A binder for this site on a type II toxin-antitoxin system RelE/ParE family toxin from Hyphomicrobiales faced two kinds of chemistry. Helices presented leucine, isoleucine and valine among polar and charged side chains, while a neighboring strand offered backbone hydrogen-bonding groups and a positively charged arginine. The binder was a nanobody (VHH), and residues are numbered sequentially along each chain, not by an antibody scheme.

Target: MRRVLLTAAAQADIEEALDWYKERAPAVVPRFREALQVAVARIAENSKQFPILSHQTRRVLLRRFPYIVIFRETRDRAYIVAVFHASRDIRKFH

Starting nanobody: EVQLVESGGGVVQPGGSLRLSCVASRIFAFLHIMAWYRQTPGNQRDWLATIFPTGKTKYADSVKGRFTVSRDNAKNTVYLQMNSLRPEDTALYYCRDDNYDYWGQGTLVTVSS

Folding the sequences together gives this model.
Amino acid sequence: MRRVLLTAAAQADIEEALDWYKERAPAVVPRFREALQVAVARIAENSKQFPILSHQTRRVLLRRFPYIVIFRETRDRAYIVAVFHASRDIRKFH
Amino acid sequence: EVQLVESGGGVVQPGGSLRLSCVASRIFAFLHIMAWYRQTPGNQRDWLATIFPTGKTKYADSVKGRFTVSRDNAKNTVYLQMNSLRPEDTALYYCRDDNYDYWGQGTLVTVSS
Repeated sequence: MRRVLLTAAAQADIEEALDWYKERAPAVVPRFREALQVAVARIAENSKQFPILSHQTRRVLLRRFPYIVIFRETRDRAYIVAVFHASRDIRKFH
Repeated sequence: EVQLVESGGGVVQPGGSLRLSCVASRIFAFLHIMAWYRQTPGNQRDWLATIFPTGKTKYADSVKGRFTVSRDNAKNTVYLQMNSLRPEDTALYYCRDDNYDYWGQGTLVTVSS
């Protein structure tokens, strides 16, 4: 099982998303946290199941939320580099 | 900067219970593998329990059935519920973030009659 770390940028992205839900639909916040936990677990267990976005990065669509997790991996770690709303242009995260 | 702060230690009689808390200053601890360790003077830190982001838990044989690790994601807090305490459980108890290999300062538990 691979360790999953977050970059500072990914942390800021998650804070922004959590704050957005807290303001508009606070009852959803626990489900958003759970969706992130599931995505992290899937990356840790089998990162190869996710489509390659570029040569070194892959993407995970959160279940039931319009958010994409972008991560890159080494042999023993995965780094989440971005978490953003699916309407954004994901080609920026190369 | 300090990322983990343990609390809840104290003096308790044999057979008693305590609940330790570990508050993470970063809101992302709910995505990390978190663990509890303890240390007696002159010895290495002993692993006790681990909690995974999925909620899955693992325990050292010495505490299985007596200790329960849990977390509150909204509070970025990990707990260690310690039941049926024995004098040999007297130690300094540490919380660890296994993803970043970061340790708290510890909280002291003394079990004595």

All structures and binding effects here were computed, and none was tested by experiment.

At the start, the nanobody's CDR1 covered the helices: I27 lay against target E15, F28 against Q11 and E15, F30 against R33, L36 and Q37, and L31 against L36, Q37, V40 and the strand's L6. In CDR3, D98, N99 and Y100 hydrogen-bonded to the target strand at R3, V4 and L6. CDR2's F52 met target M1, and framework N73 bonded to target Q37. Each design was made from, and compared with, the best so far, which I call the working design.

The first design combined P53T in CDR2 with D98E in CDR3 and ranked better. Proline had only grazed target Q37, whereas threonine made a backbone hydrogen bond with it. E98 gave up the aspartate's backbone bond to target R3. Binder R26 gained a bond to target Q11 and F28 reached target L18, though I27, F30 and F52 lost some packing. The new bonds may have outweighed the losses, and both mutations were kept.

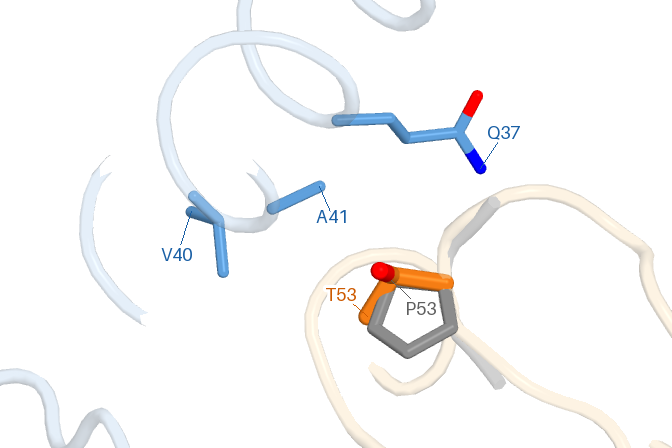
P53T beside target Q37, V40 and A41, with the old side chain gray, the new one orange and target residues blue. Dashes in these pictures mark polar contacts in a single prediction; the discussion ignores those that don't recur across predictions.

F28P in CDR1 with N99S in CDR3 ranked far worse. F28 had covered target Q11, I14, E15 and L18, and N99 had bonded to the backbone of target V4. No reliable binding arrangement emerged, so the new contacts were unknown, but disturbing the helix and strand contacts together was a plausible cause.

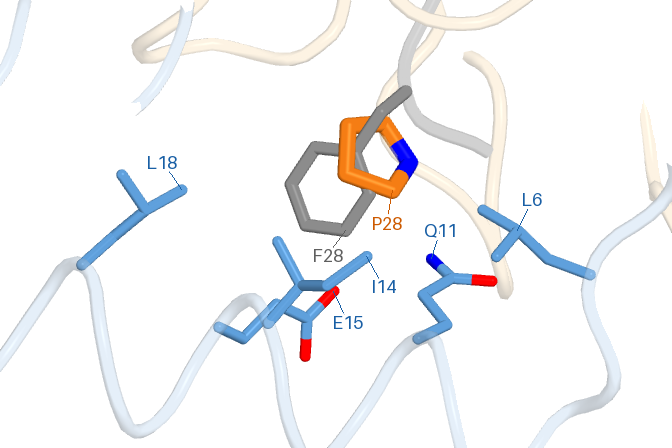
F28P with target L6, Q11, I14, E15 and L18.

F28Y with E98R was predicted to bind more weakly. Tyrosine kept only target Q11 from the patch that phenylalanine had covered, and binder R26 lost its bond to Q11. The added hydroxyl may have fitted poorly near the hydrophobic I14 and L18 of the target. Arginine at 98, like glutamate, hardly engaged target R3.

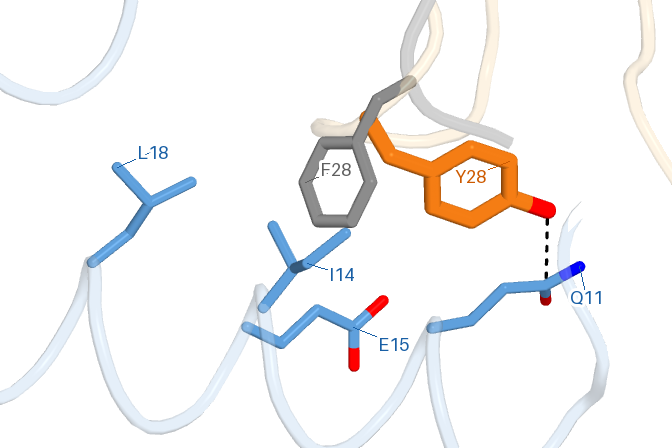
F28Y beside target Q11, I14, E15 and L18.

Pairing L31F in CDR1 with T53S was predicted to destabilize the complex severely. L31 had rested on target L36 and Q37, and T53 had bonded to Q37. The variant could not be placed with confidence. An aromatic ring might have crowded the helix, but its effect could not be separated from the loss of threonine's methyl group.

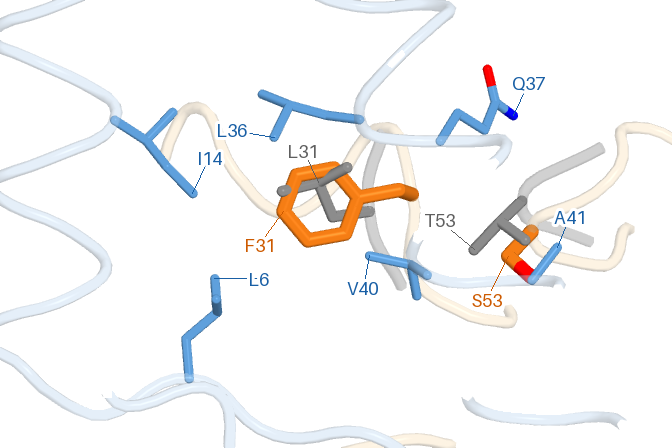
L31F and T53S with target residues including L36, Q37, V40 and A41.

The CDR1 mutations I27L and L31G ranked far worse, again without a dependable model of the complex. I27 had only brushed target Q11, so the likelier culprit was glycine, which removed the side chain lying against target L36 and Q37 and may have loosened the loop.

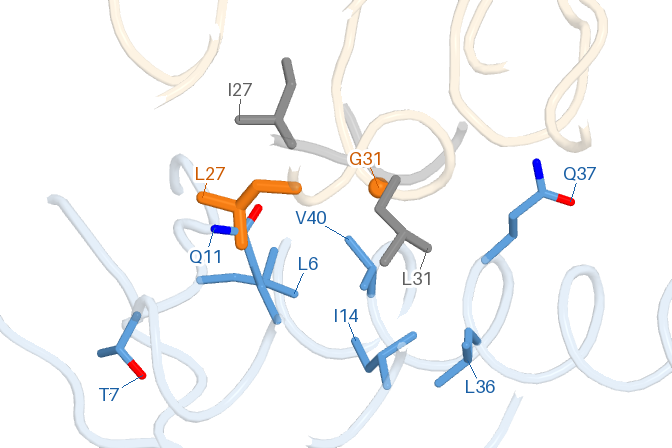
L31G and I27L, laid onto the earlier design's pose, near target L6, Q11, L36, Q37 and V40.

I27S with H32I, also in CDR1, was predicted to bind much more weakly. The original residues had made only marginal contact, I27 with target Q11 and H32 with target L6, and the variant's placement was uncertain. The contacts did not explain so large a loss.

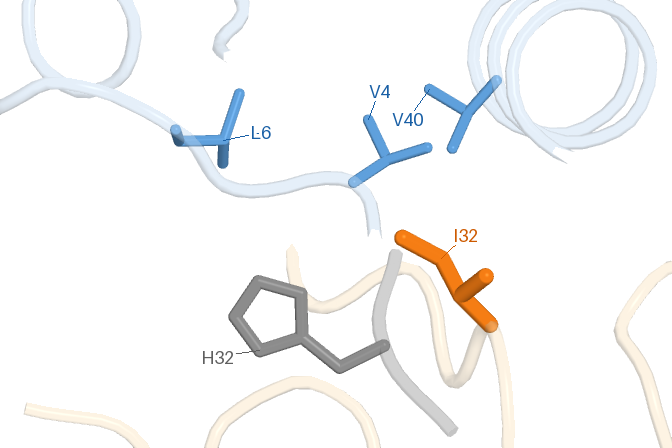
H32I beside target V4, L6 and V40.

A design carrying F28W and E98D ranked worse. Tryptophan lay against target Q11 and E15 and hydrogen-bonded to E15, but lost I14 and L18. Aspartate recovered the backbone bond to target R3, while binder R26 lost its bond to Q11. The added polar contacts apparently did not repay these losses.

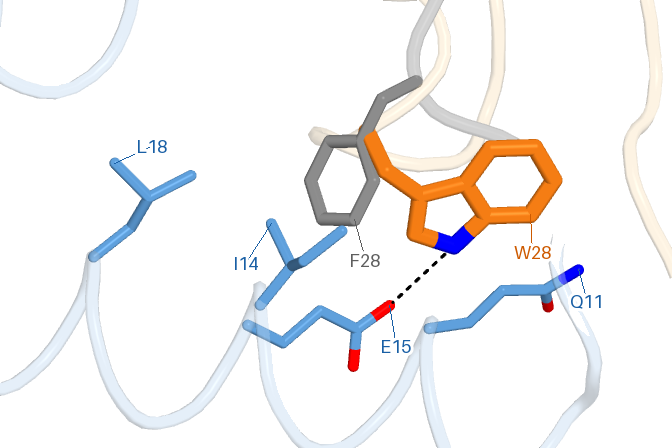
F28W with target Q11, I14, E15 and L18.

F28L together with Y100L in CDR3 was predicted to bind much more tightly. L28 kept target Q11 and I14 while giving up E15 and L18. L100 lost tyrosine's packing on target L5 and its bond to the L6 backbone. Elsewhere, binder F30 regained target L36, and N73 bonded to Q37. A smaller hydrophobic residue at 28 may have let CDR1 settle better, although neither mutation was tested alone. Both entered the working design.

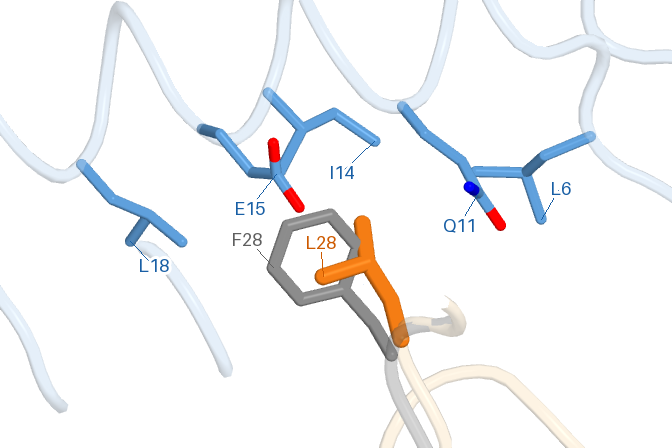
F28L among target L6, Q11, I14, E15 and L18.

R26P and L28V, both in CDR1, ranked far worse. Valine still touched target Q11 and I14, and proline lost only arginine's glancing contact with Q11, so the contacts explained little. Proline and β-branched valine both restrict the backbone, and either could have strained the loop.

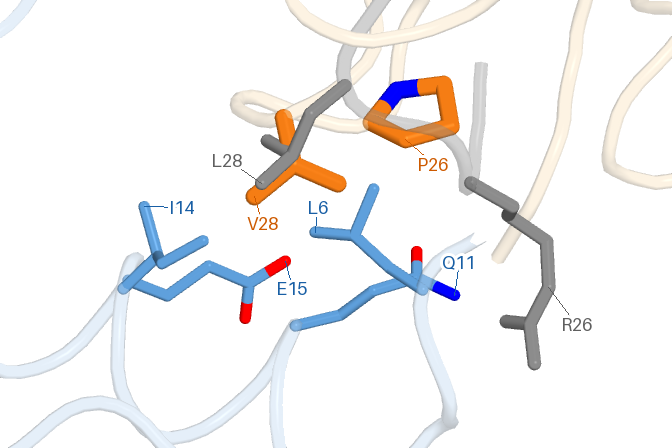
L28V and R26P near target L6, Q11, I14 and E15.

I27K with E98N was predicted to destabilize the complex greatly. Where isoleucine had skimmed target Q11, lysine formed a salt bridge with E15, and N98 made a backbone bond to target R3. The nanobody also shifted, bringing CDR2 against target V38, V40 and E45. Binder F30 lost target L36, L31 lost V40, and N73 lost Q37, suggesting that the new contacts came at the cost of a better seating.

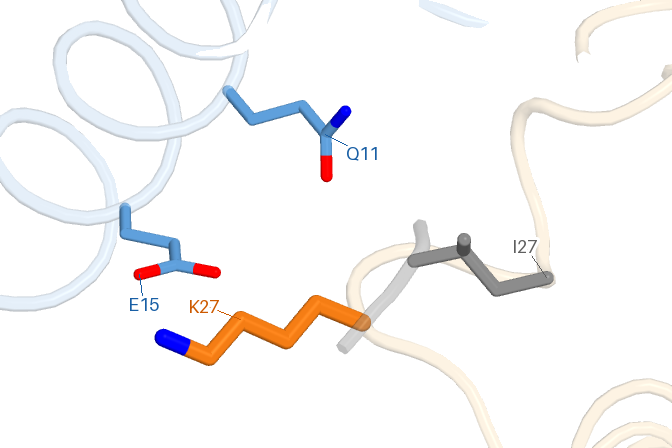
I27K beside target Q11 and E15.

T53I with E98I ranked about the same, and the working design was retained. I53 exchanged threonine's backbone bond with target Q37 for packing against that residue, perhaps an even trade. I98 stayed at the fringe of target R3, as glutamate had, which suggested that a negative charge was not essential there.

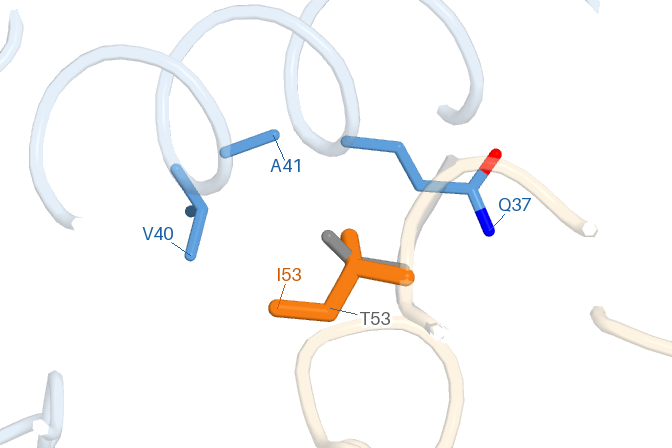
T53I with target Q37, V40 and A41.

Combining I27K with I33P in CDR1 gave a design predicted to bind far more weakly. This time lysine left the edge of target Q11 to lie along E15 and form a salt bridge with D19. Proline lost a faint contact with target M1, and binder L31 again lost target V40. Proline may have distorted the end of CDR1, and a salt bridge had rescued neither lysine design.

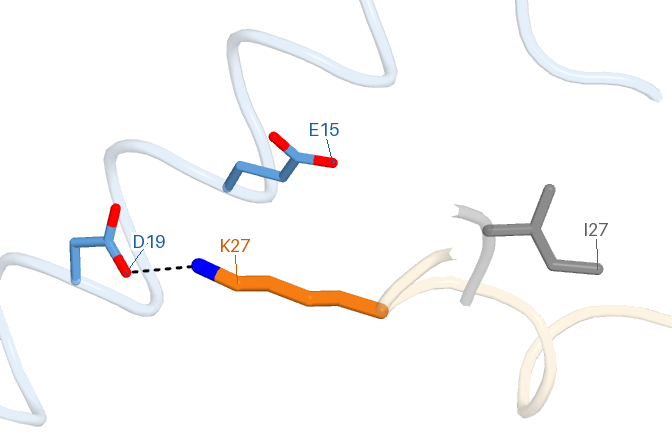
I27K near target E15 and D19, with the old binder laid onto the new pose.

T53E with N99D ranked far worse, and no trustworthy complex was obtained. Both original residues had made hydrogen bonds, T53 with target Q37 and N99 with the V4 backbone. Aspartate lacks asparagine's side-chain hydrogen-bond donor, and burying either new carboxylate could have been costly.

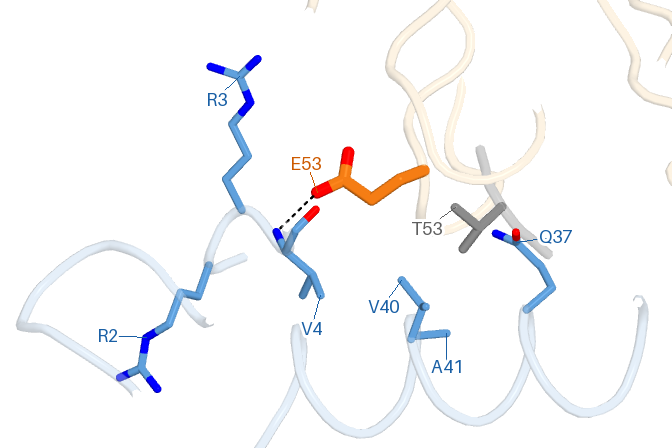
T53E with target R3, V4, Q37, V40 and A41 among the residues drawn.

H32S with L100Y was predicted to stabilize the complex. Leucine had scarcely reached target L5, whereas the restored tyrosine packed against it and bonded to the L6 backbone. Serine dropped histidine's light contacts with target V4 and L6, and binder L28 took over from L31 against L6. The recovered strand contacts offered the simplest explanation, though serine may also have made room. Both mutations were carried forward.

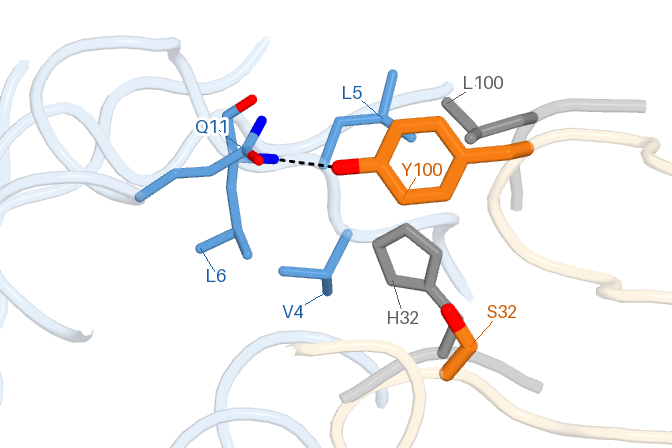
L100Y and H32S beside target V4, L5, L6 and Q11.

T53I paired with N99G was predicted to bind much more weakly. Isoleucine lay against target Q37 and V40 but lacked threonine's bond to the Q37 backbone. Glycine lost the bond to target V4 and only grazed R3 and L5, and binder L28 came off target L6. Since T53I had been tolerated in an earlier pairing, suspicion fell mainly on N99G.

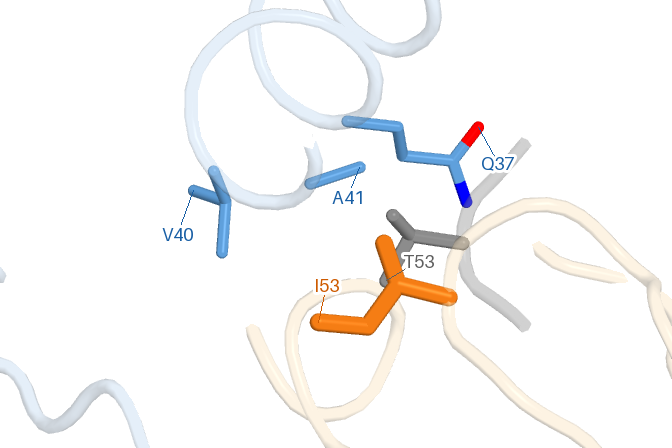
T53I near target Q37, V40 and A41.

The CDR2 mutations F52W and T53I ranked worse. Tryptophan did not maintain phenylalanine's contact with target M1, and isoleucine again packed against Q37 and V40 without the hydrogen bond. Binder N73 also lost its bond to Q37, and L31 replaced L28 against target L6. The added bulk may have nudged neighboring contacts out of place.

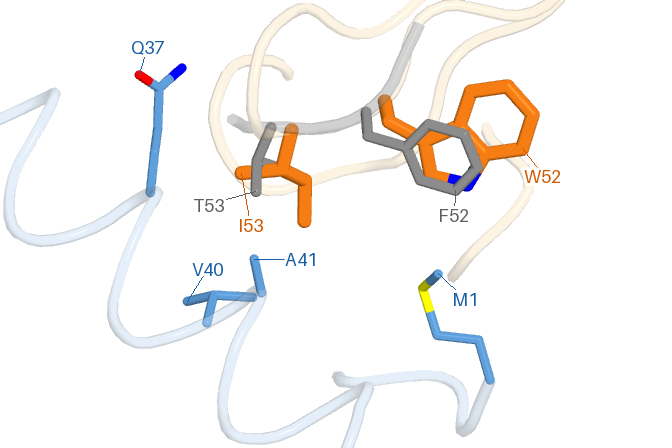
T53I and F52W with target M1, Q37, V40 and A41.

L28N with K56R in CDR2 was predicted to destabilize the complex substantially. Leucine had contacted target L6, Q11, I14 and E15, while asparagine retained only Q11. Position 56 went from no lasting contact to a slight one with target M1, and binder T53 lost its bond to Q37. Asparagine is close to leucine in size, so lost hydrophobic character was the likely problem.

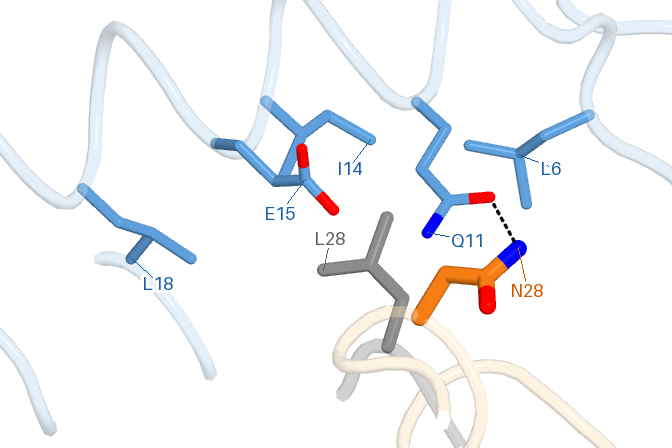
L28N among target L6, Q11, I14, E15 and L18.

I33T with N99S ranked worse. Threonine lost a marginal contact with target M1. Serine stayed loosely near target R3, V4 and L5 without asparagine's bond to the V4 backbone, probably because its shorter side chain could not span the gap.

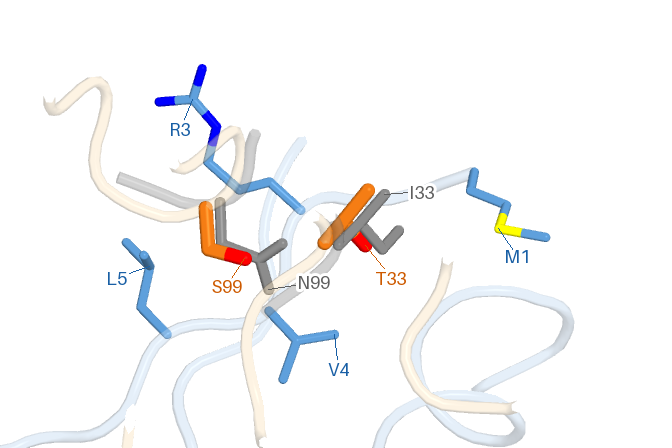
N99S and I33T beside target M1, R3, V4 and L5.

With I27V and L31V, the nanobody was predicted to bind far more weakly. V27 preserved isoleucine's contact with target E15, but V31 lay against target L6 and V40 instead of L36 and Q37. That pointed to leucine's reach and shape mattering at 31, beyond simple hydrophobicity.

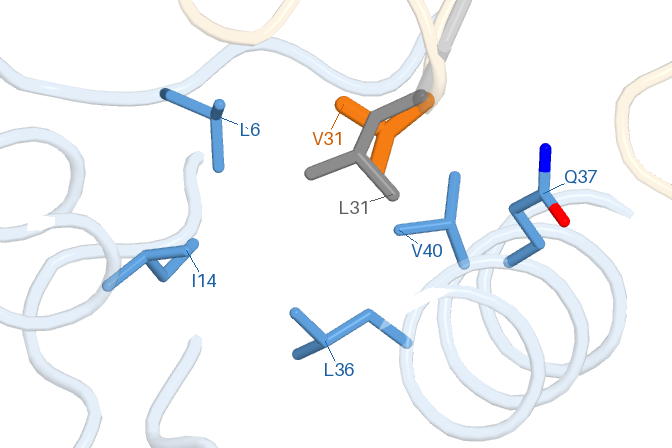
L31V with target L6, I14, L36, Q37 and V40.

The best design overall was the one produced by H32S and L100Y. It differed from the start by F28L, H32S, P53T and D98E, ranked far better than the starting nanobody, and had a confidently predicted interface.

Final nanobody: EVQLVESGGGVVQPGGSLRLSCVASRILAFLSIMAWYRQTPGNQRDWLATIFTTGKTKYADSVKGRFTVSRDNAKNTVYLQMNSLRPEDTALYYCRDENYDYWGQGTLVTVSS

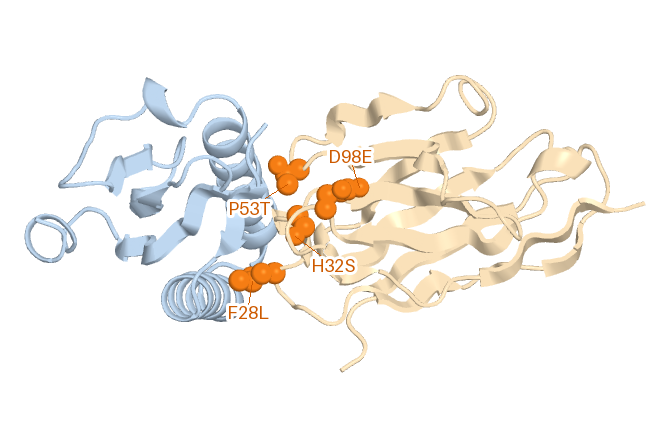
The whole final complex, with the target pale blue, the binder pale orange and side chains that differ from the start as orange spheres.

On the target's helices, the predictions favored closely fitted hydrophobic side chains from CDR1. Leucine at binder position 28 covered target L6, Q11, I14 and E15, and designs with aromatic, polar or more constrained residues there ranked lower. Leucine at 31 lay against target L36 and Q37, beside F30, which was never varied. Target Q37 also took hydrogen bonds from binder F30, T53 and N73, with isoleucine at 53 tolerated in one pairing.

Along the target's strand, the predictions favored side chains able to bond to its backbone: asparagine at binder position 99 for V4, and tyrosine at 100 for L6, with its ring against L5. The best design also had a small serine at 32, I27 against target E15, F52 against target M1, and a salt bridge from D101 to target R3, while position 98 appeared less demanding. Because mutations came in pairs, these individual preferences remained inferences. The changes that the predictions argued against were prolines in CDR1, replacements of L31 or N99, and new salt bridges or hydrogen bonds gained at the expense of hydrophobic packing.